# Binding a carboxypeptidase regulatory-like domain

The target is a carboxypeptidase regulatory-like domain-containing protein from Blastopirellula.

Target sequence: MKTRKAVGLGLVALLIGTLGCTAERRLPDRIDVTGKVTLGGEPLPAGSISFSSEKDIADGMVASADIKDGQYAAKVPLGEKKVVIHSIIQTSDPAHEFMDLIPVQYNKKSTLTADVSVGNSEFDFHLTK

Starting minibinder: SEEEEKEKKFQRLLKYFRKTYGEAFEAFEKELGLTKLTLSSLIAAEKRVKPPDEFFTFLHVFQRLVLQ

Co-folded model of the target and the binder:
């Protein structure tokens, strides 16, 4: 008997890590990537950043991190990445419960890139608007 | 219940992402063979479908909202 209701944290993290093309994860050459993110000249207080390639998507190895006080740190596979930045917030207005503070040119229509390699692992993004 | 509230928040956030990224999420749900993506159906889907890039953003945001 048992009322094990607490599944949330572990299962969501597993879903992020296991929804790729295979059950087995392959993480041969991830490195620490760090940087700063600003919006309109100010550090972005909160948000998310992701680094992906077609290979990373296929392998389930898309790297994501929180942005906190204009800074982020993630473990990212080597190579050229498309970078997507969001700051999705939950509002107290029931008519507009969610909004993204980041313009679509940095997410849905992103052309941001990062060429991740040993010796090139710090990337700053100074976003407008 | 706590699980019920998590599912409701999952659905509200998913609705926002479907509105924003429509075709990517529709294609993903169709490939999973689901008429409605739920937290439990996603867990049960297991590793047979390549998610769109936008789906990783969705999961990350949902994880943040649940954890914080």
């Amino acid at each position: 008997m048992k009322t094990r209701k607490a599944v949330g944290l572990g299962l969501v993290a597993l879903l992020i890590g296991t929804l790729g093309c295979t059950a087995e994860r392959r993480l041969p050459d991830r490195i620490d990537v760090t940087g700063k993110v600003t919006l309109g000249g100010e550090p972005l207080p909160a948000g998310s950043i992701s680094f992906s390639s077609e290979k990373d998507i296929a392998d389930g190895m898309v790297a994501s991190a929180d942005i906190k006080d204009g800074q982020y740190a993630a473990k990212v596979p080597l190579g050229e990445k498309k970078v997507v930045i969001h700051s999705i917030i939950q509002t107290s207005d029931p008519a507009h419960e969610f909004m993204d503070l980041i313009p679509v040119q940095y997410n849905k229509k992103s052309t941001l890139t990062a060429d991740v390699s040993v010796g090139n692992s710090e990337f700053d993004f100074h976003l407008t608007k | 219940s706590e699980e019920e509230e998590k599912e409701k928040k999952f659905q509200r956030l998913l609705k926002y992402f479907r509105k924003t990224y429509g075709e990517a999420f529709e294609a993903f749900e169709k490939e999973l063979g689901l008429t409605k993506l739920t937290l439990s159906s996603l867990i049960a889907a297991e590793k047979r479908v390549k998610p769109p890039d936008e789906f990783f953003t969705f999961l990350h945001v949902f994880q943040r909202l649940v954890l914080q």

All structures and binding outcomes here are predicted by computation, and none is measured.

## Helix 4 and the target's strands

The first mutant carries p.His60Arg. In the binder's helix 4, His60 rests against target Ser64 and Ala65 and hydrogen-bonds to target Asp66. The mutation is predicted to strengthen binding. Arginine forms a salt bridge with Asp66, hydrogen-bonds to Ser64 and reaches target Ser48, so its length and positive charge probably suit this polar patch. This mutant becomes the parent sequence.

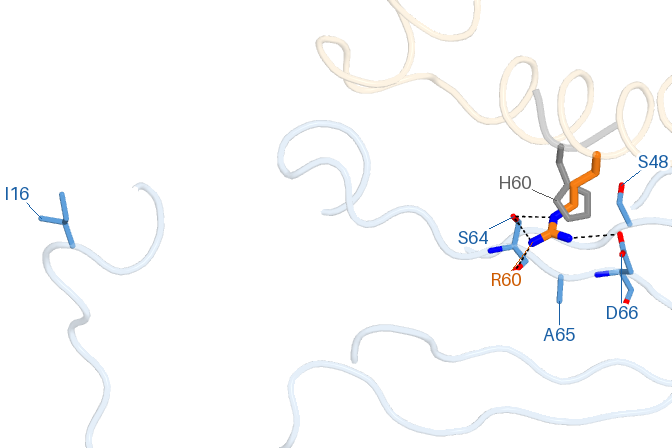
p.His60Arg beside target Ser48, Ser64, Ala65 and Asp66, with the old side chain gray, the new one orange and target residues blue. In every panel, a dashed line is a polar contact in that particular model; only those that persist from model to model count as bonds in the text.

## Helix 1 near target Gln90 and Phe98

In helix 1, p.Lys9Leu replaces a lysine that hydrogen-bonds to target Gln90. Predicted binding is essentially unchanged, and the parent stays. Leucine only grazes target Gln90 and Phe98, and binder Phe56 leaves target Val62. The hydrogen bond appears dispensable in this parent.

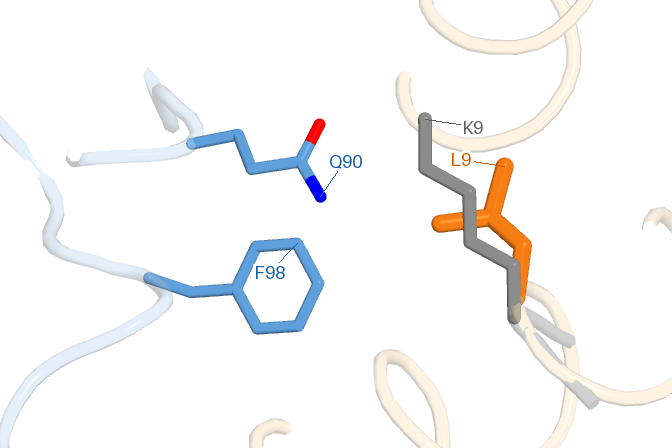
p.Lys9Leu with target Gln90 and Phe98, the old binder overlaid on the new pose.

Binder Tyr16 lies against target Ile88, Phe98 and Met99 and hydrogen-bonds to the backbone of target Asp100. Changing it by p.Tyr16Asp is predicted to weaken binding greatly. No reliable placement of the binder emerges. A short, charged side chain probably cannot replace a large ring on this hydrophobic patch.

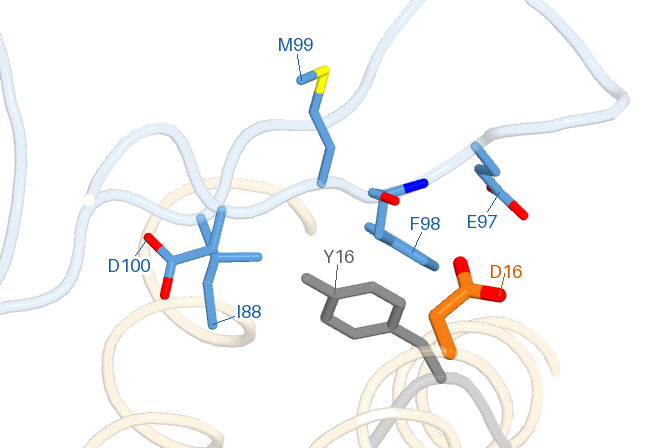
p.Tyr16Asp overlaid on the parent's pose, with target Ile88, Phe98, Met99 and Asp100.

## Along the face of helix 4

The mutation p.Thr57Pro alters a threonine that touches target His86. It leaves predicted binding about level, so it is not kept. The binder repositions, with proline against target Ser50 and His86, and binder Glu54 gains a backbone hydrogen bond to His86. Proline may be tolerated because it sits near the start of the helix, where its missing amide hydrogen costs little.

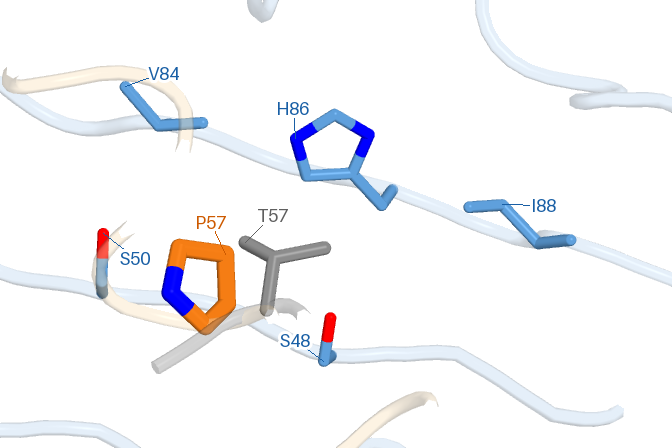
p.Thr57Pro among target Ser48, Ser50, Val84, His86 and Ile88.

One turn along, p.Val61Ile enlarges a side chain that meets target Ile88. The prediction is weaker binding. Isoleucine keeps that contact, but the binder moves and its Arg60 loses the hydrogen bonds to target Ser64. The site may have little room for an extra carbon.

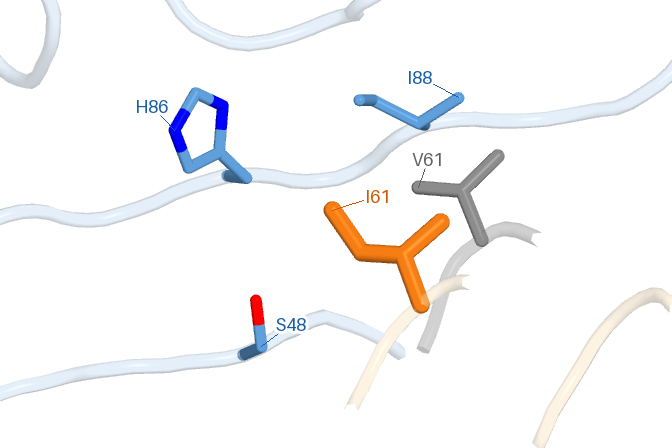
p.Val61Ile near target Ser48, His86 and Ile88.

With p.Phe56His, a ring that leans on target Val62 becomes smaller and more polar. No real change in binding is predicted, and the parent is retained. Histidine still meets Val62 in an adjusted pose, suggesting that either flat ring can serve here.

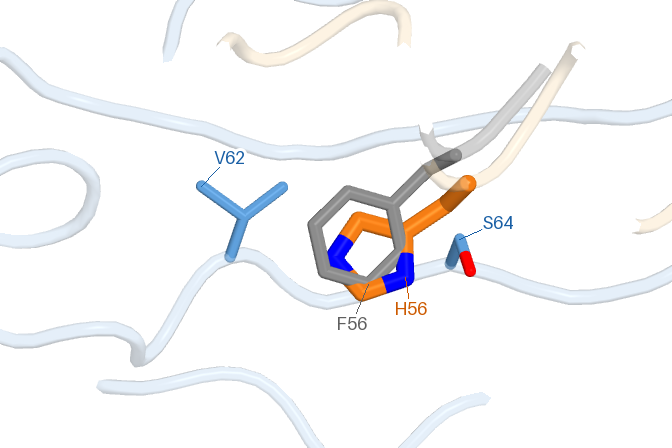
p.Phe56His beside target Val62 and Ser64.

## Helix 1 and the loop before helix 4

Binder Arg12 lies along target Glu97 and forms a salt bridge with it. The mutation p.Arg12Lys preserves the charge, yet is predicted to weaken binding sharply. The resulting complex is too uncertain to interpret. Arginine's broad guanidinium group, which can donate several hydrogen bonds, may matter beyond its charge.

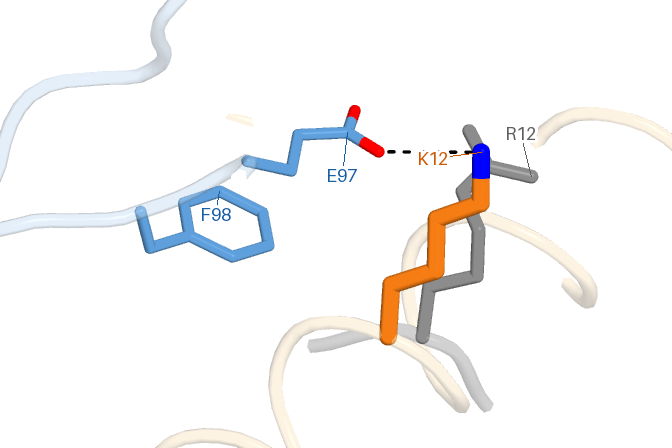
p.Arg12Lys with target Glu97 and Phe98.

In the binder's loop, p.Lys50Met replaces a lysine that touches target Ala58 and hydrogen-bonds to its backbone. This is predicted to weaken binding. Methionine rests on target Gly60 instead. It has no side-chain donor for a backbone carbonyl, which plausibly explains the cost in this parent.

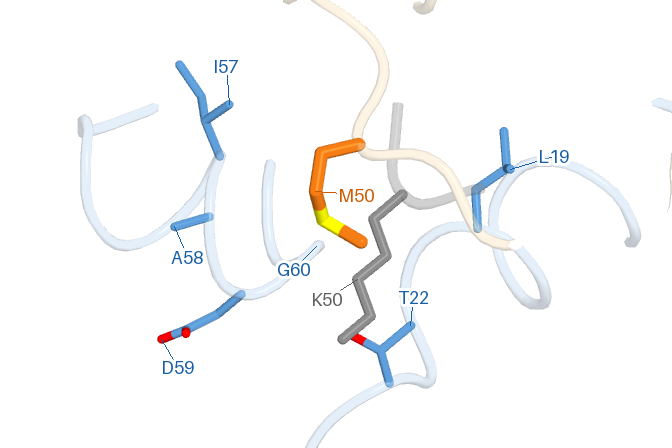
p.Lys50Met near target Ile57, Ala58, Asp59 and Gly60, the old binder overlaid on the new pose.

The mutation p.Tyr16His returns to the tyrosine that covers target Ile88, Phe98 and Met99 and bonds to the Asp100 backbone. Much weaker binding is predicted, and the binder finds no dependable position. Histidine is aromatic, but probably too small and polar to cover the patch, and too short to match the hydroxyl's reach.

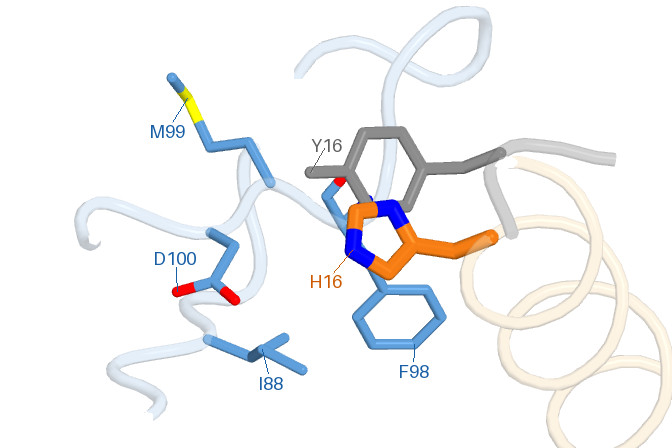
p.Tyr16His facing target Ile88, Phe98, Met99 and Asp100.

At the same tyrosine, p.Tyr16Pro puts proline opposite that hydrophobic patch. It too is predicted to weaken binding severely, with no trustworthy pose. Proline may distort helix 1, but the three replacements together suggest that losing tyrosine's ring and hydroxyl is damaging enough.

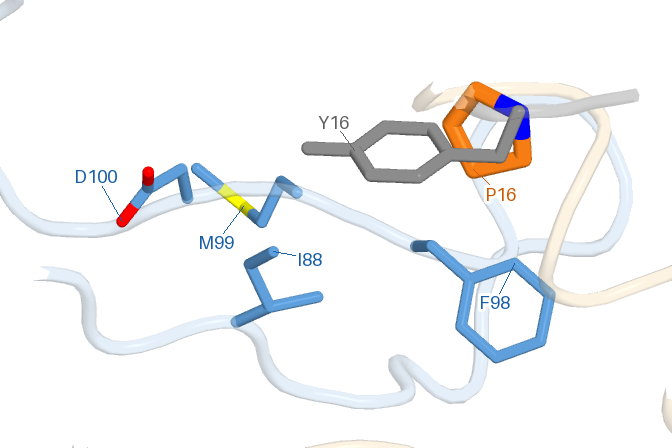
p.Tyr16Pro overlaid on the parent's pose, with target Ile88, Phe98, Met99 and Asp100.

Also in helix 1, p.Leu14Ile changes a residue with no consistent contact with the target. The mutation is predicted to strengthen binding greatly, and joins Arg60 in the parent sequence. Isoleucine also stays clear of the target, but the binder settles differently. Its Lys9 gains target Phe98, and its Asp53 forms hydrogen bonds with target Ser64 involving both backbones. Meanwhile binder Tyr16 leaves target Ile88, and binder Lys50 leaves target Ala58. The effect seems indirect, perhaps arising from how the branched side chain fits among the binder's helices.

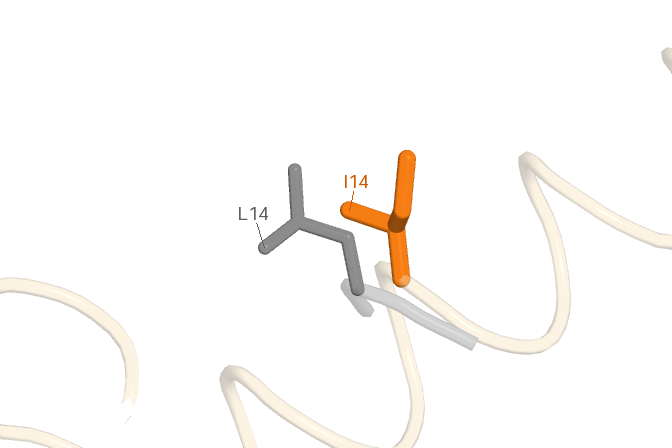
p.Leu14Ile, with no target residue close enough to be drawn.

## The loop beside target Val62 and Ser64

Binder Asp53 now touches target Val62 and Ser64 and hydrogen-bonds to the latter. Lengthening it through p.Asp53Glu is predicted to weaken binding substantially. Glutamate bonds to target Ser50 and touches target Val84 instead, while binder Phe56 loses target Ser48 and Ala65 as the binder moves. The shorter side chain probably lets the loop sit snugly against the strand.

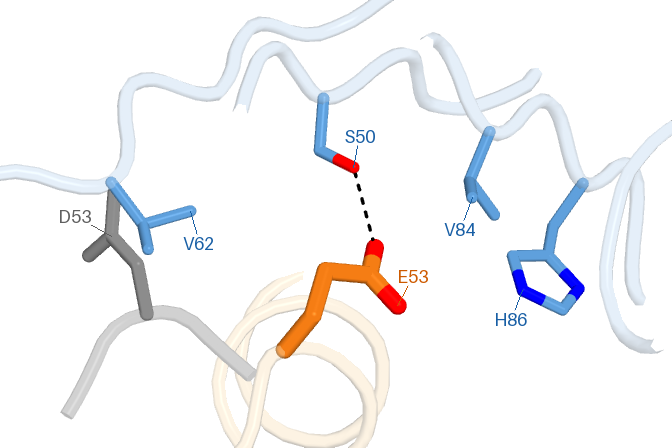
p.Asp53Glu with target Ser50, Val62, Val84 and His86, the old binder overlaid on the new pose.

Next, p.Pro51Ile replaces a loop proline that makes no lasting target contact. Predicted binding becomes far weaker. Isoleucine makes none either, but the binder is displaced, its Asp53 loses a backbone bond to target Ser64, and its Lys9 leaves target Phe98. Proline's rigidity may hold the loop in shape.

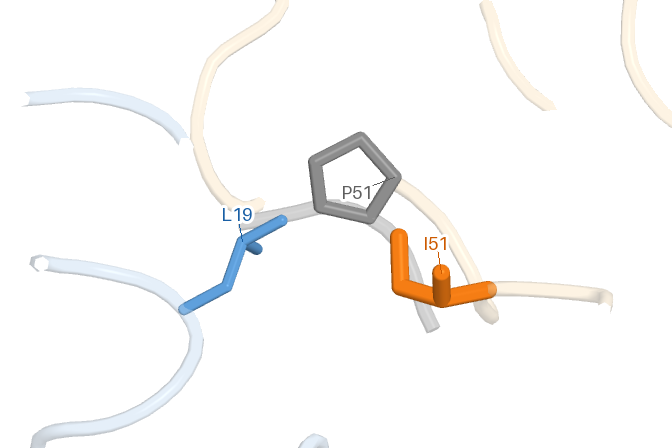
p.Pro51Ile near target Leu19, the old binder overlaid on the new pose.

Binder Glu54 only brushes target Ile57 and Val62. The mutation p.Glu54Pro is predicted to weaken binding markedly. Proline has no stable target contact, and binder Tyr21 gives up target Ile88 and Asp100 while gaining a hydrogen bond to target His86. Local contacts do not explain so large a loss, though the loop's preferred shape may change.

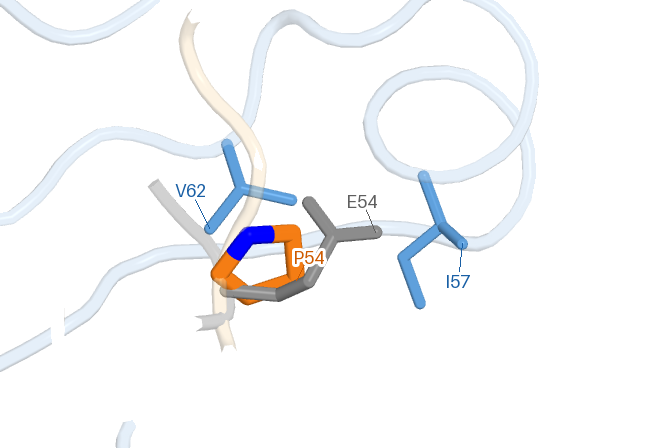
p.Glu54Pro beside target Ile57 and Val62.

## Across the helices and the loop

In the current parent, binder Phe56 spreads over target Ser48, Ser64, Ala65 and Asp66. For p.Phe56Leu, the prediction is much weaker binding. Leucine scarcely reaches Ser64, and binder Asp53 loses part of its hold on that residue. A flat ring probably covers this surface better, consistent with the tolerance of histidine, although that came in an earlier parent.

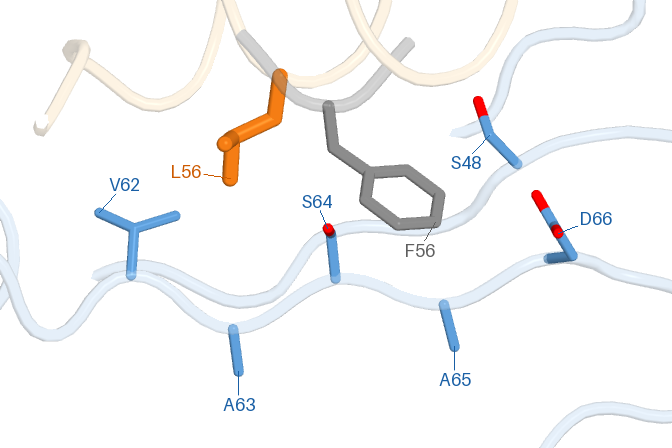
p.Phe56Leu over target Ser48, Val62, Ser64, Ala65 and Asp66.

The mutation p.Lys9Tyr replaces a lysine that now both bonds to target Gln90 and touches target Phe98. It is predicted to weaken binding heavily. Tyrosine keeps both interactions, but the binder moves, its Tyr21 loses target Ile88 and Asp100, and its Asp53 loses a backbone bond to target Ser64. Since leucine was tolerated in an earlier parent, the bulky ring is a likelier cause than the lost charge.

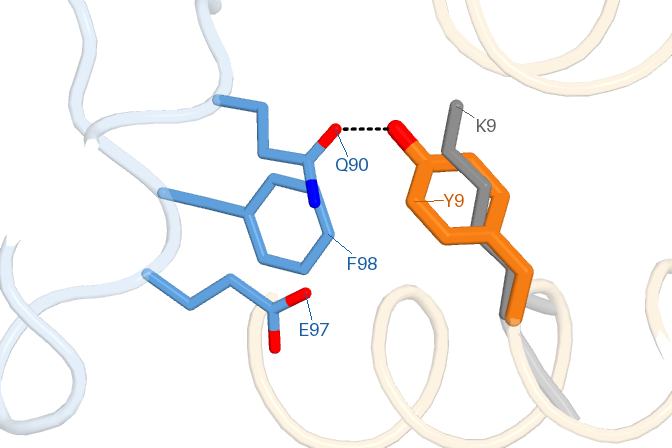
p.Lys9Tyr with target Gln90, Glu97 and Phe98, the old binder overlaid on the new pose.

In the loop, p.Glu54Ile changes the glutamate that skims target Ile57 and Val62. A large weakening of binding is predicted. Isoleucine just reaches target His86 in an altered pose, and binder Asp53 loses target Val62 and a backbone bond to target Ser64. Like proline, isoleucine removes a charge and restricts the backbone, and either change might unsettle the loop.

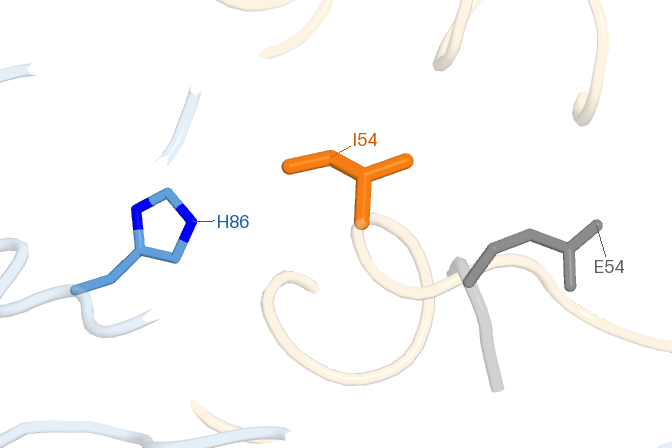
p.Glu54Ile near target His86, the old binder overlaid on the new pose.

## What the target asks of a binder

The best design combines p.Leu14Ile and p.His60Arg. It is predicted to bind far more strongly than the starting minibinder, with a confidently modelled interface.

Final sequence: SEEEEKEKKFQRLIKYFRKTYGEAFEAFEKELGLTKLTLSSLIAAEKRVKPPDEFFTFLRVFQRLVLQ

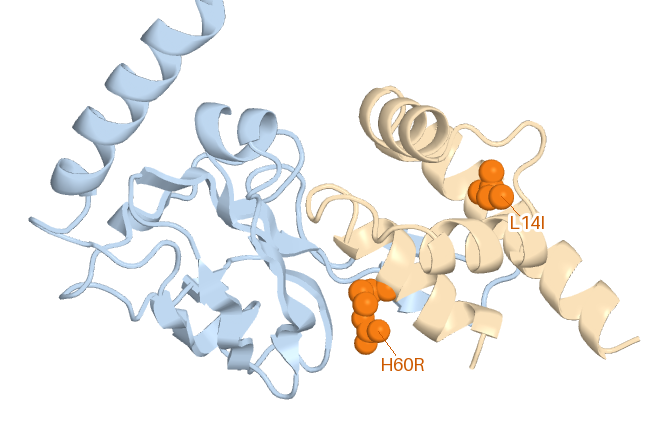
The final complex, with the target pale blue, the binder pale orange and the side chains that differ from the start as orange spheres.

In helix 1, the predictions favor Tyr16 against target Phe98, Met99 and the Asp100 backbone, and Arg12 paired with target Glu97. Binder Leu13, Phe17, Tyr21 and Leu65 add hydrophobic cover around target Ile88 and Phe98, and binder Arg64 bonds to the Ile88 backbone, though none of these five is tested by mutation.

In helix 4, they favor a flat ring at position 56 over the target's Ser64 strand, a compact valine at 61 against target Ile88, and arginine at 60 opposite target Asp66. In the loop, they favor the short Asp53 against target Ser64. Binder Ile14, Pro51 and Glu54 hardly meet the target, yet appear to support the favored arrangement.

The predictions argue against smaller residues at binder position 16, a bulky ring at 9, and hydrophobic replacements at loop positions 50, 51 and 54. They also warn against assuming that similar side chains are interchangeable: lysine for Arg12, glutamate for Asp53 and isoleucine for Val61 are all predicted to weaken binding.